Mutations in an antibody Fv against DUF3781 domain-containing protein

The target was DUF3781 domain-containing protein: MEDKQILLDNIDKVHTTEMGIDRIKKNLKIVTEDVVAYCINKILDKNCNIYKQGKNWYCEVENIKITINSYSYTIITVHIVK

The starting Fv, with each chain numbered sequentially, was: VH: QVQLVQSGAEVKKPGASVKVSCKASGYTFTFRFLHWVRQAPGQGLEWMGRIYPEIDYAKYAPRLQDRVTMTRDTSTSTVYMELSSLRSEDTAVYYCARLGNRPPEKEAYWGQGTTVTVSS VL: DVVMTQSPLSLPVTLGQPASISCKSSQSLLYDDGVGYLNWFQQRPGQSPRRLIYEVSHQDSGVPDRFSGSGSGTDFTLKISRVEAEDVGVYYCMQSTYFPETFGQGTRLEIK

Predicted complex (target, then binder):
Amino acid sequence: MEDKQILLDNIDKVHTTEMGIDRIKKNLKIVTEDVVAYCINKILDKNCNIYKQGKNWYCEVENIKITINSYSYTIITVHIVK
Amino acid sequence: QVQLVQSGAEVKKPGASVKVSCKASGYTFTFRFLHWVRQAPGQGLEWMGRIYPEIDYAKYAPRLQDRVTMTRDTSTSTVYMELSSLRSEDTAVYYCARLGNRPPEKEAYWGQGTTVTVSS
Amino acid sequence: DVVMTQSPLSLPVTLGQPASISCKSSQSLLYDDGVGYLNWFQQRPGQSPRRLIYEVSHQDSGVPDRFSGSGSGTDFTLKISRVEAEDVGVYYCMQSTYFPETFGQGTRLEIK
């Protein structure tokens, strides 16, 4: 259950809320027609470091950290890592 | 309006391969997973796998993973499903579909189906 | 793989009467803080499947109000409040909570 392949097998279940869309755009300072697709593309990047800690998946790539609930596959936070 | 249009019917012999195409229109092709589902005569639906066209990323049902390959051509907005080492039990209608049941997807769309007949 | 078991497999119904189709999963599809991805599809004779219900109980766009979904855990139900002639076909549940996606074996709805 801790193998990153579990997240990758379920990547099409990743989603966020309406409020989460606006928050992600603001935090990343990006313009995109689909915030969730943007995040999926980052998670599937071959250089993305994926690990599970507690109830969450953490995905780190290109100074971005994406936090995903491992039960619902809801994007909890996305932010730039200093 | 979203459309998924598939290639025509195929008749194959056991041991051959078949490649079915699915041309998508009416949405941003690379931003959505496309799934393949097949249905043997008089039988139920079987999920075969999915592809995410942006990065040519595919995952397959474990029972089929050694025989199925899904690819795409972004310049024509087309996904391909290839099934090798065909057997008579592979006789089925093959569908491509958007099966998303998550935000931002609110609707599902299915191709018209492609009949593949495997007979000696 | 998660096994989805439908009952009945054949459902003859009188026009205007209600119909109920059960779908049971081999493991729970719902979590306390998560979303269960249980779908219902309709396949009319000679047609491609059409989604009716997603996330257990949410109607797809353009689906008549007479179709409703309910359930939790391992037990799910599709109900048709008043069967119409156009409802003839095979109904499938599908789970996408767990990889790989799996379908029930189908329920054939027929008019008596």

All structures and binding effects described here were predicted by computation, and none was measured in a laboratory.

The first mutant carried heavy R102->L, at a CDR-H3 arginine that only grazed target D12, V14 and H15. The predicted effect on affinity was detrimental, and the starting Fv remained the template, the design on which further mutations were made. The mutant could not be placed reliably on the target. Leucine may have been a poor match for this partly polar patch, although such faint contacts explained little.

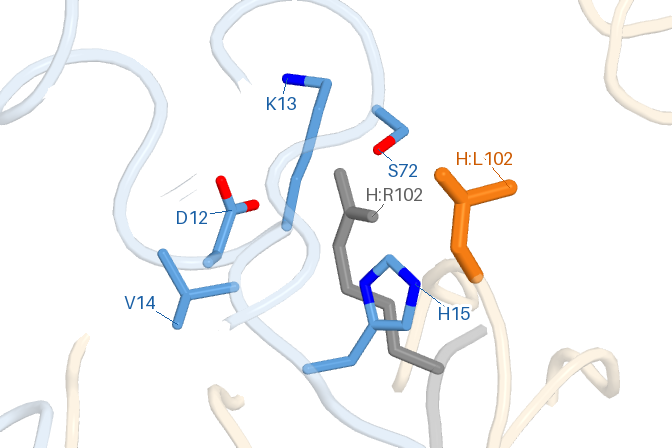
Heavy R102->L near target D12, V14 and H15, with the old side chain in gray, the new one in orange and target residues in blue. Dashes in these pictures mark polar contacts in a single prediction; some don't hold up in repeat predictions, and the text doesn't count them.

Heavy Y52->N was paired with heavy R102->D. In CDR-H2, Y52 had rested against the target's helical residues I40, N41 and L44 and hydrogen-bonded to N41. When these mutations went into the binder, predicted affinity fell sharply, and neither was kept. No dependable binding mode emerged. Asparagine probably could not cover the helix as the ring had, and aspartate may have been repelled by target D12, but the two effects were not separated.

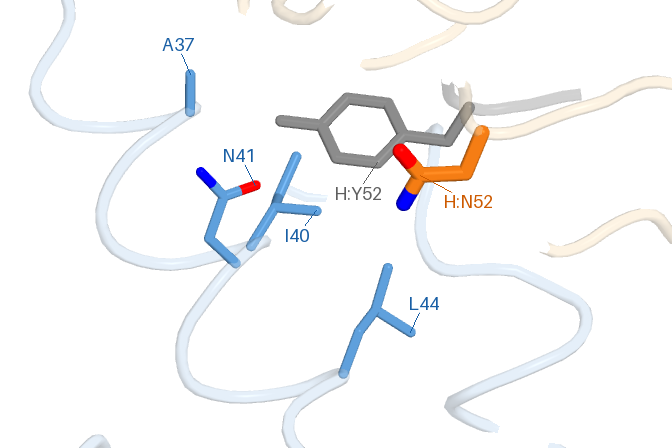
Heavy Y52->N, overlaid on the earlier design's pose, beside target I40, N41 and L44.

Heavy F33->V and heavy Y57->V replaced two aromatics. F33 in CDR-H1 had lain against target I11 and D12, while Y57 in CDR-H2 had touched target L44 and hydrogen-bonded to the backbone of target L8. As a variant of the template, this mutant was predicted to be a far weaker binder and was dropped. Its placement was uncertain, but one or both valines were plausibly too short to fill the space left by the rings.

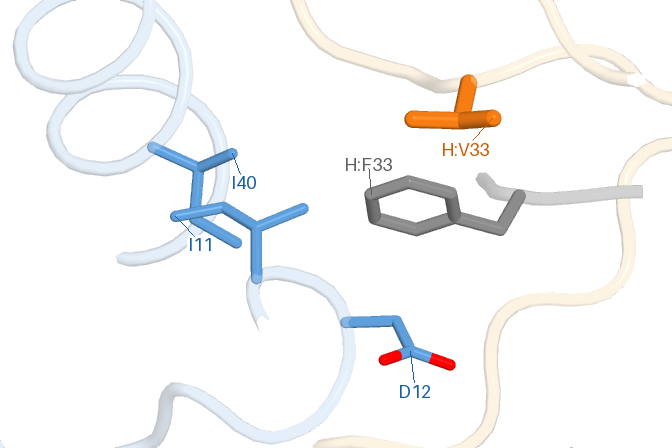
Heavy F33->V beside target I11, D12 and I40.

Light D33->S removed a negative charge from CDR-L1, where the aspartate had just brushed target S72. No real effect on affinity was expected, so the template stayed. Serine made the same marginal contact, suggesting that this charge mattered little in the starting design.

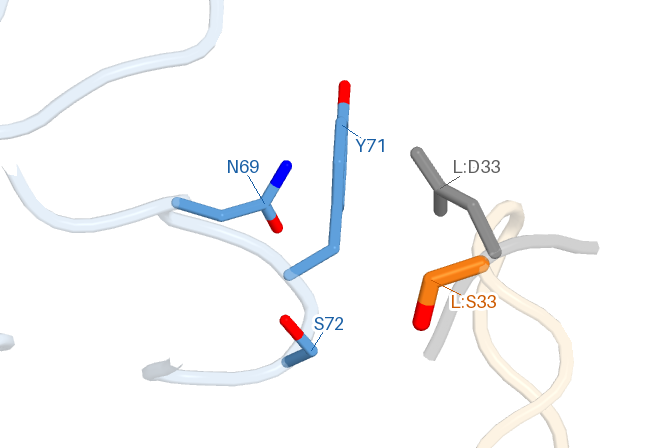
Light D33->S near target Y71 and S72.

Heavy P103->L changed a CDR-H3 proline that sat against target H15. With leucine in the binder, modelled affinity held, and proline was retained. The leucine reached target T17 and E18 instead, heavy P104 met target D34, and light F99 came away from target D9. These gains and losses may have cancelled out.

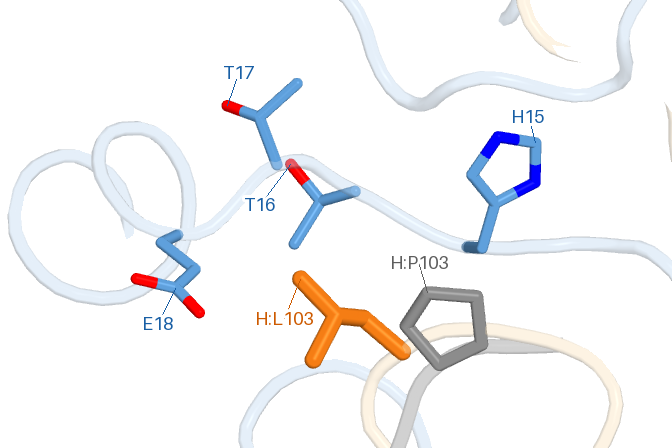
Heavy P103->L with target H15, T17 and E18.

Heavy Y57->I, R102->W and P104->N came together. Y57 had held the target's L8 backbone and L44, R102 had skimmed target D12, V14 and H15, and P104 had lacked a consistent partner. Relative to the template, the mutant was a weaker binder in the prediction and was set aside. With no trustworthy pose, the cause remained open, although losing heavy R102 had already been unfavorable in the leucine mutant.

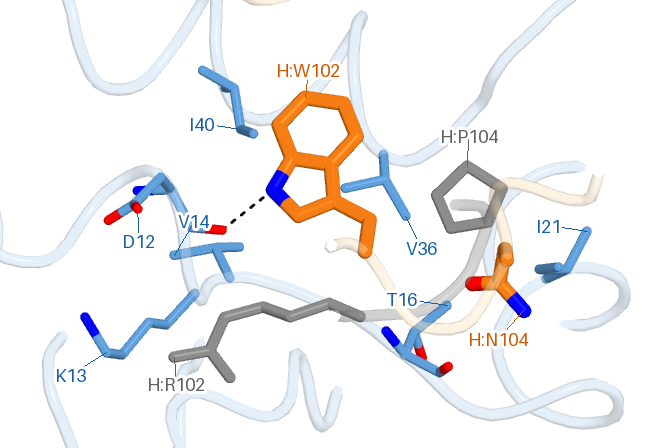
Heavy R102->W and P104->N among target D12, K13, V14, T16 and V36.

Heavy Y52->L was combined with light S96->Y in CDR-L3. Heavy Y52 had covered target I40, N41 and L44, and light S96 had made a backbone hydrogen bond to target K13. The computed effect on affinity was strongly detrimental, leaving the template unchanged. The complex could not be modelled with confidence. Leucine lacked the hydroxyl to bond with target N41, and the new tyrosine may have crowded target K13, so either could have been responsible.

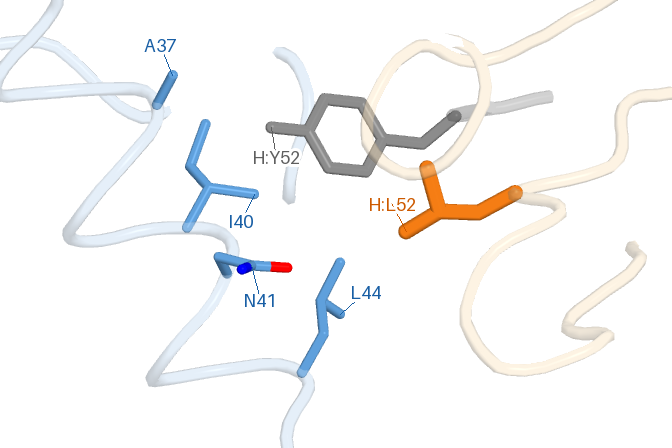
Heavy Y52->L facing target A37, I40, N41 and L44.

Heavy I55->L and light Y31->R altered CDR-H2 and CDR-L1, where the old residues had touched target L44 and Y71, respectively. When both were put into the binder, predicted affinity rose, and this mutant became the template. Heavy L55 lay against target N41 as well as L44, and light R31 contacted target I6. Leucine's branching may have fitted the helix better, and arginine may have suited an acidic target, but neither was tested alone.

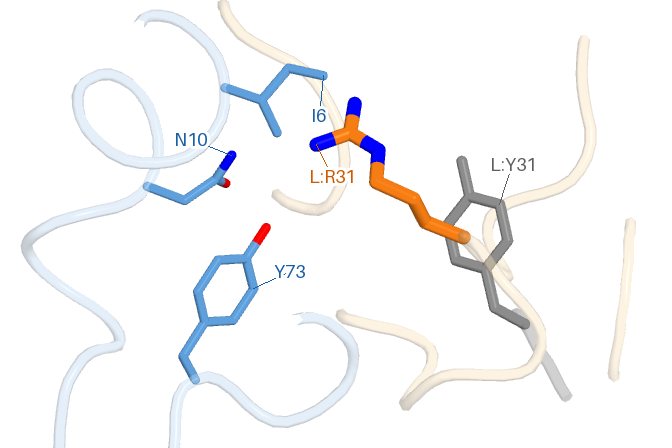
Light Y31->R near target I6, N10 and Y73, with the old binder overlaid on the new pose.

The next mutant combined heavy Y57->I, heavy K59->Y and light D33->Y. In the template, heavy Y57 touched target L44, heavy K59 formed a salt bridge with target D9, and light D33 had no stable contact. This variant was predicted to bind about as well as the template and was not adopted. Heavy I57 still met target L44, heavy Y59 only grazed target L8, I11 and L44, and light Y33 leaned on target Y71. Apparently neither the heavy Y57 ring nor the salt bridge was indispensable, though the new aromatic contact could have masked a cost.

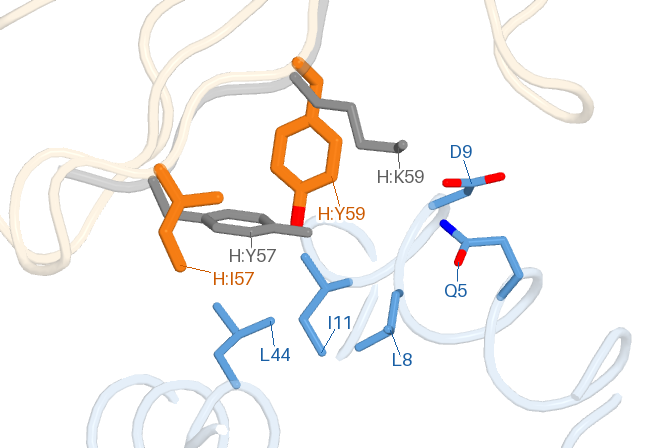
Heavy Y57->I and K59->Y near target L8, D9, I11 and L44.

Light D33->K reversed the charge of that unengaged CDR-L1 aspartate. The predicted effect on affinity was beneficial, and the lysine joined the template. It lay against target Y71, while heavy N101 gained contact with target D12. A long, positively charged side chain can sit favorably along an aromatic ring, which might explain why lysine helped where the short serine, in an earlier template, had not.

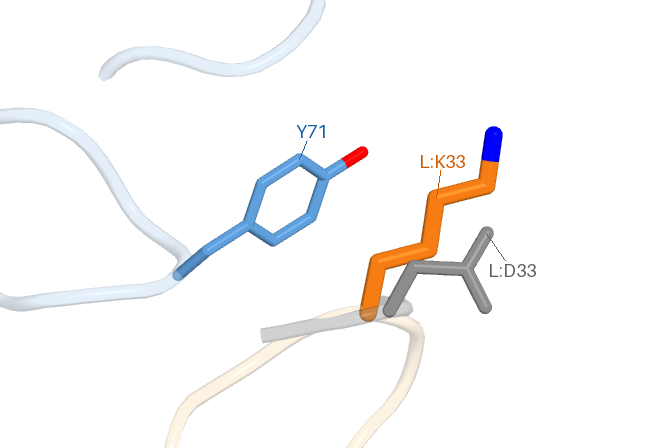
Light D33->K beside target Y71.

Heavy T28->N, heavy E54->L and light K33->E followed. Heavy T28 in CDR-H1 had touched and hydrogen-bonded to target E33, heavy E54 in CDR-H2 had brushed target N41, and light K33 had rested on target Y71. With these mutations in the binder, computed affinity fell, and they were discarded. Heavy N28 kept the hydrogen bond, heavy L54 scarcely reached target A37, and light E33 still met target Y71. However, heavy Y52 lost its bond to target N41 and its contact with L44, and light R31 left target I6. Those losses or the return of a negative charge at light 33 may have contributed.

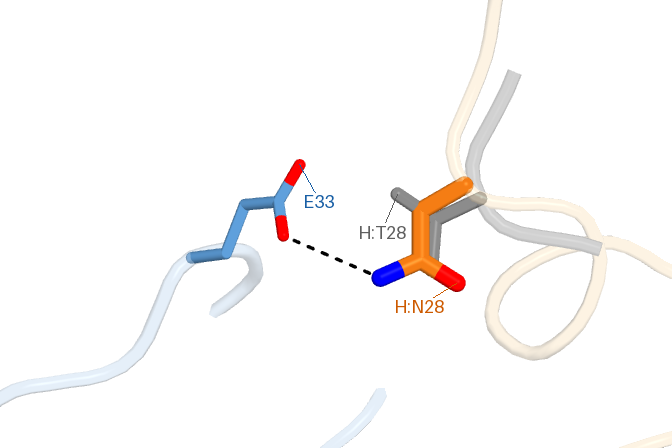
Heavy T28->N beside target E33.

Heavy K59->N shortened the CDR-H2 side chain that had been salt-bridged to target D9. As a variant of the template, it was a stronger predicted binder and was carried forward. N59 made no lasting target contact, but nearby heavy R50 gained a hydrogen bond to the backbone of target L8 and recovered the salt bridge with target D12 seen in the starting design. The benefit was probably indirect, with removal of a neighboring positive charge letting the arginine settle better.

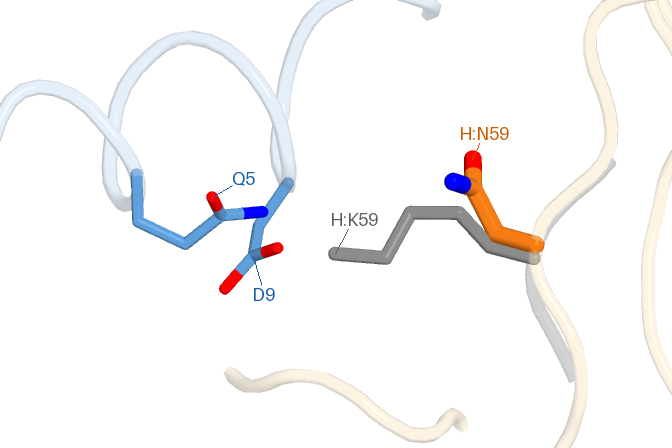
Heavy K59->N near target Q5 and D9.

Heavy R50->L came with light V35->H. Heavy R50 had bonded to target D12 and the L8 and D9 backbone, while light V35 in CDR-L1 had touched target S72 and shared a backbone hydrogen bond with target Y71. The expected effect on affinity was severely detrimental, and the template stood. Light H35 preserved both contacts, whereas heavy L50 merely rested against target D12. Heavy N101 lost a hydrogen bond to target D12, and heavy T28 its packing against target E33. New contacts from heavy F33 to target I40 and heavy Y52 to the target A37 backbone did not compensate. Loss of the arginine's polar network seemed the likelier cause.

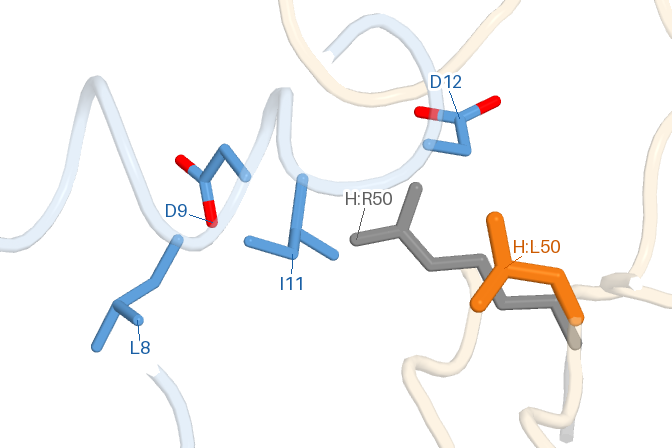
Heavy R50->L with target L8, D9 and D12.

Heavy N101->F, light V35->I and light E101->Y were made together. Heavy N101 in CDR-H3 had touched and hydrogen-bonded to target D12, light V35 had held target Y71 and S72, and light E101 in CDR-L3 had placed its negative charge close to target D12. Once they were in the binder, predicted affinity rose, and all three entered the template. Light Y101 hydrogen-bonded to target D12 and K13, heavy F101 lay against D12, and light I35 kept valine's contacts, although heavy T28 let go of target E33. Exchanging charge repulsion for hydrogen bonds was a plausible reason, but no mutant isolated it.

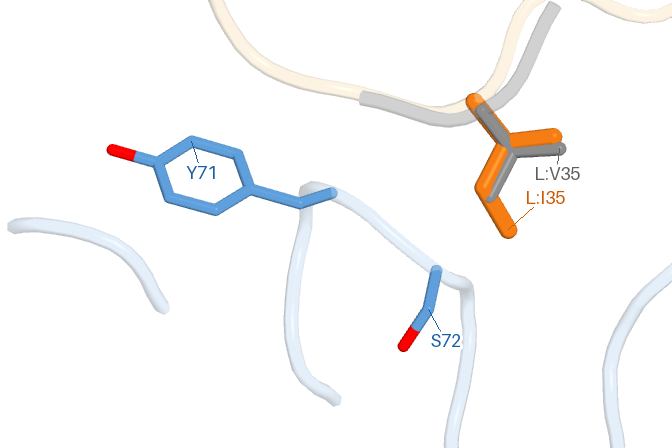
Light V35->I beside target Y71 and S72.

Heavy R50->Q and heavy R102->K replaced two arginines. R50 had engaged target L8, D9 and D12, and R102 by then lay against target H15 and V36 and formed a salt bridge with target D34. Compared with the template, this mutant was modelled as a much weaker binder and was rejected. Heavy Q50 made only a hydrogen bond to target D12, and heavy K102 contacted target K13, H15 and the V14 backbone. Heavy F101 shifted from target D12 to K13, heavy F31 left target E33, and heavy E54 lost a hydrogen bond to target N41. Both salt bridges were gone, suggesting that arginine's reach and forked, charged tip mattered at one or both sites.

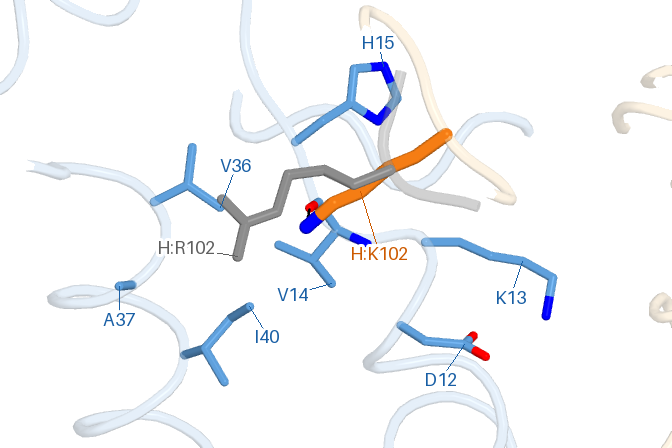
Heavy R102->K among target K13, V14, H15 and V36.

The best design overall carried heavy I55->L, K59->N and N101->F with light Y31->R, D33->K, V35->I and E101->Y. It was predicted to bind far better than the starting Fv, with a confidently modelled interface.

Its sequence was: VH: QVQLVQSGAEVKKPGASVKVSCKASGYTFTFRFLHWVRQAPGQGLEWMGRIYPELDYANYAPRLQDRVTMTRDTSTSTVYMELSSLRSEDTAVYYCARLGFRPPEKEAYWGQGTTVTVSS VL: DVVMTQSPLSLPVTLGQPASISCKSSQSLLRDKGIGYLNWFQQRPGQSPRRLIYEVSHQDSGVPDRFSGSGSGTDFTLKISRVEAEDVGVYYCMQSTYFPYTFGQGTRLEIK

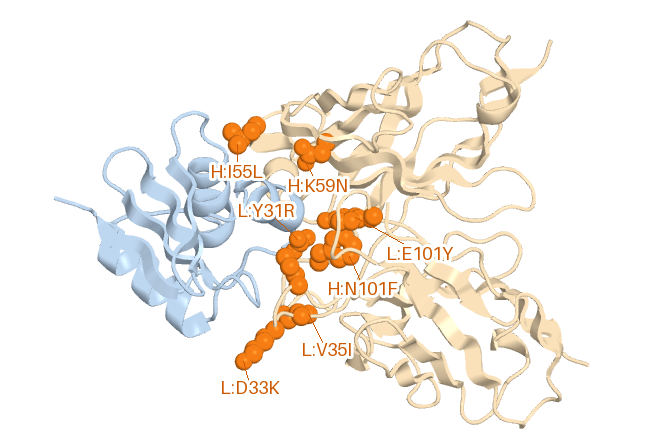
The whole final complex, with the target in pale blue, the binder in pale orange and side chains that differ from the start as orange spheres.

Taken together, the predictions favored arginines facing the target's aspartates: heavy R50 for target D12 and the L8 and D9 backbone, and heavy R32 and R102 for target D34. Around target D12 they favored aromatics at heavy 33 and 101 and a neutral hydrogen-bonding tyrosine at light 101. The target helix bearing A37, I40, N41 and L44 suited large hydrophobic side chains, namely heavy F31, Y52, L55 and Y57, with Y52 also bonding to N41. Target Y71 was best served by lysine at light 33 and a backbone hydrogen bond from light 35, while heavy 59 did best as a small, neutral asparagine.

The predictions argued against replacing heavy R50 or R102, shrinking the rings at heavy 33 or 52, and putting acidic side chains at light 33 or 101. Much of that evidence came from combined mutations; the preferences for heavy R102 over leucine, light K33 over aspartate and heavy N59 over lysine were the ones shown singly.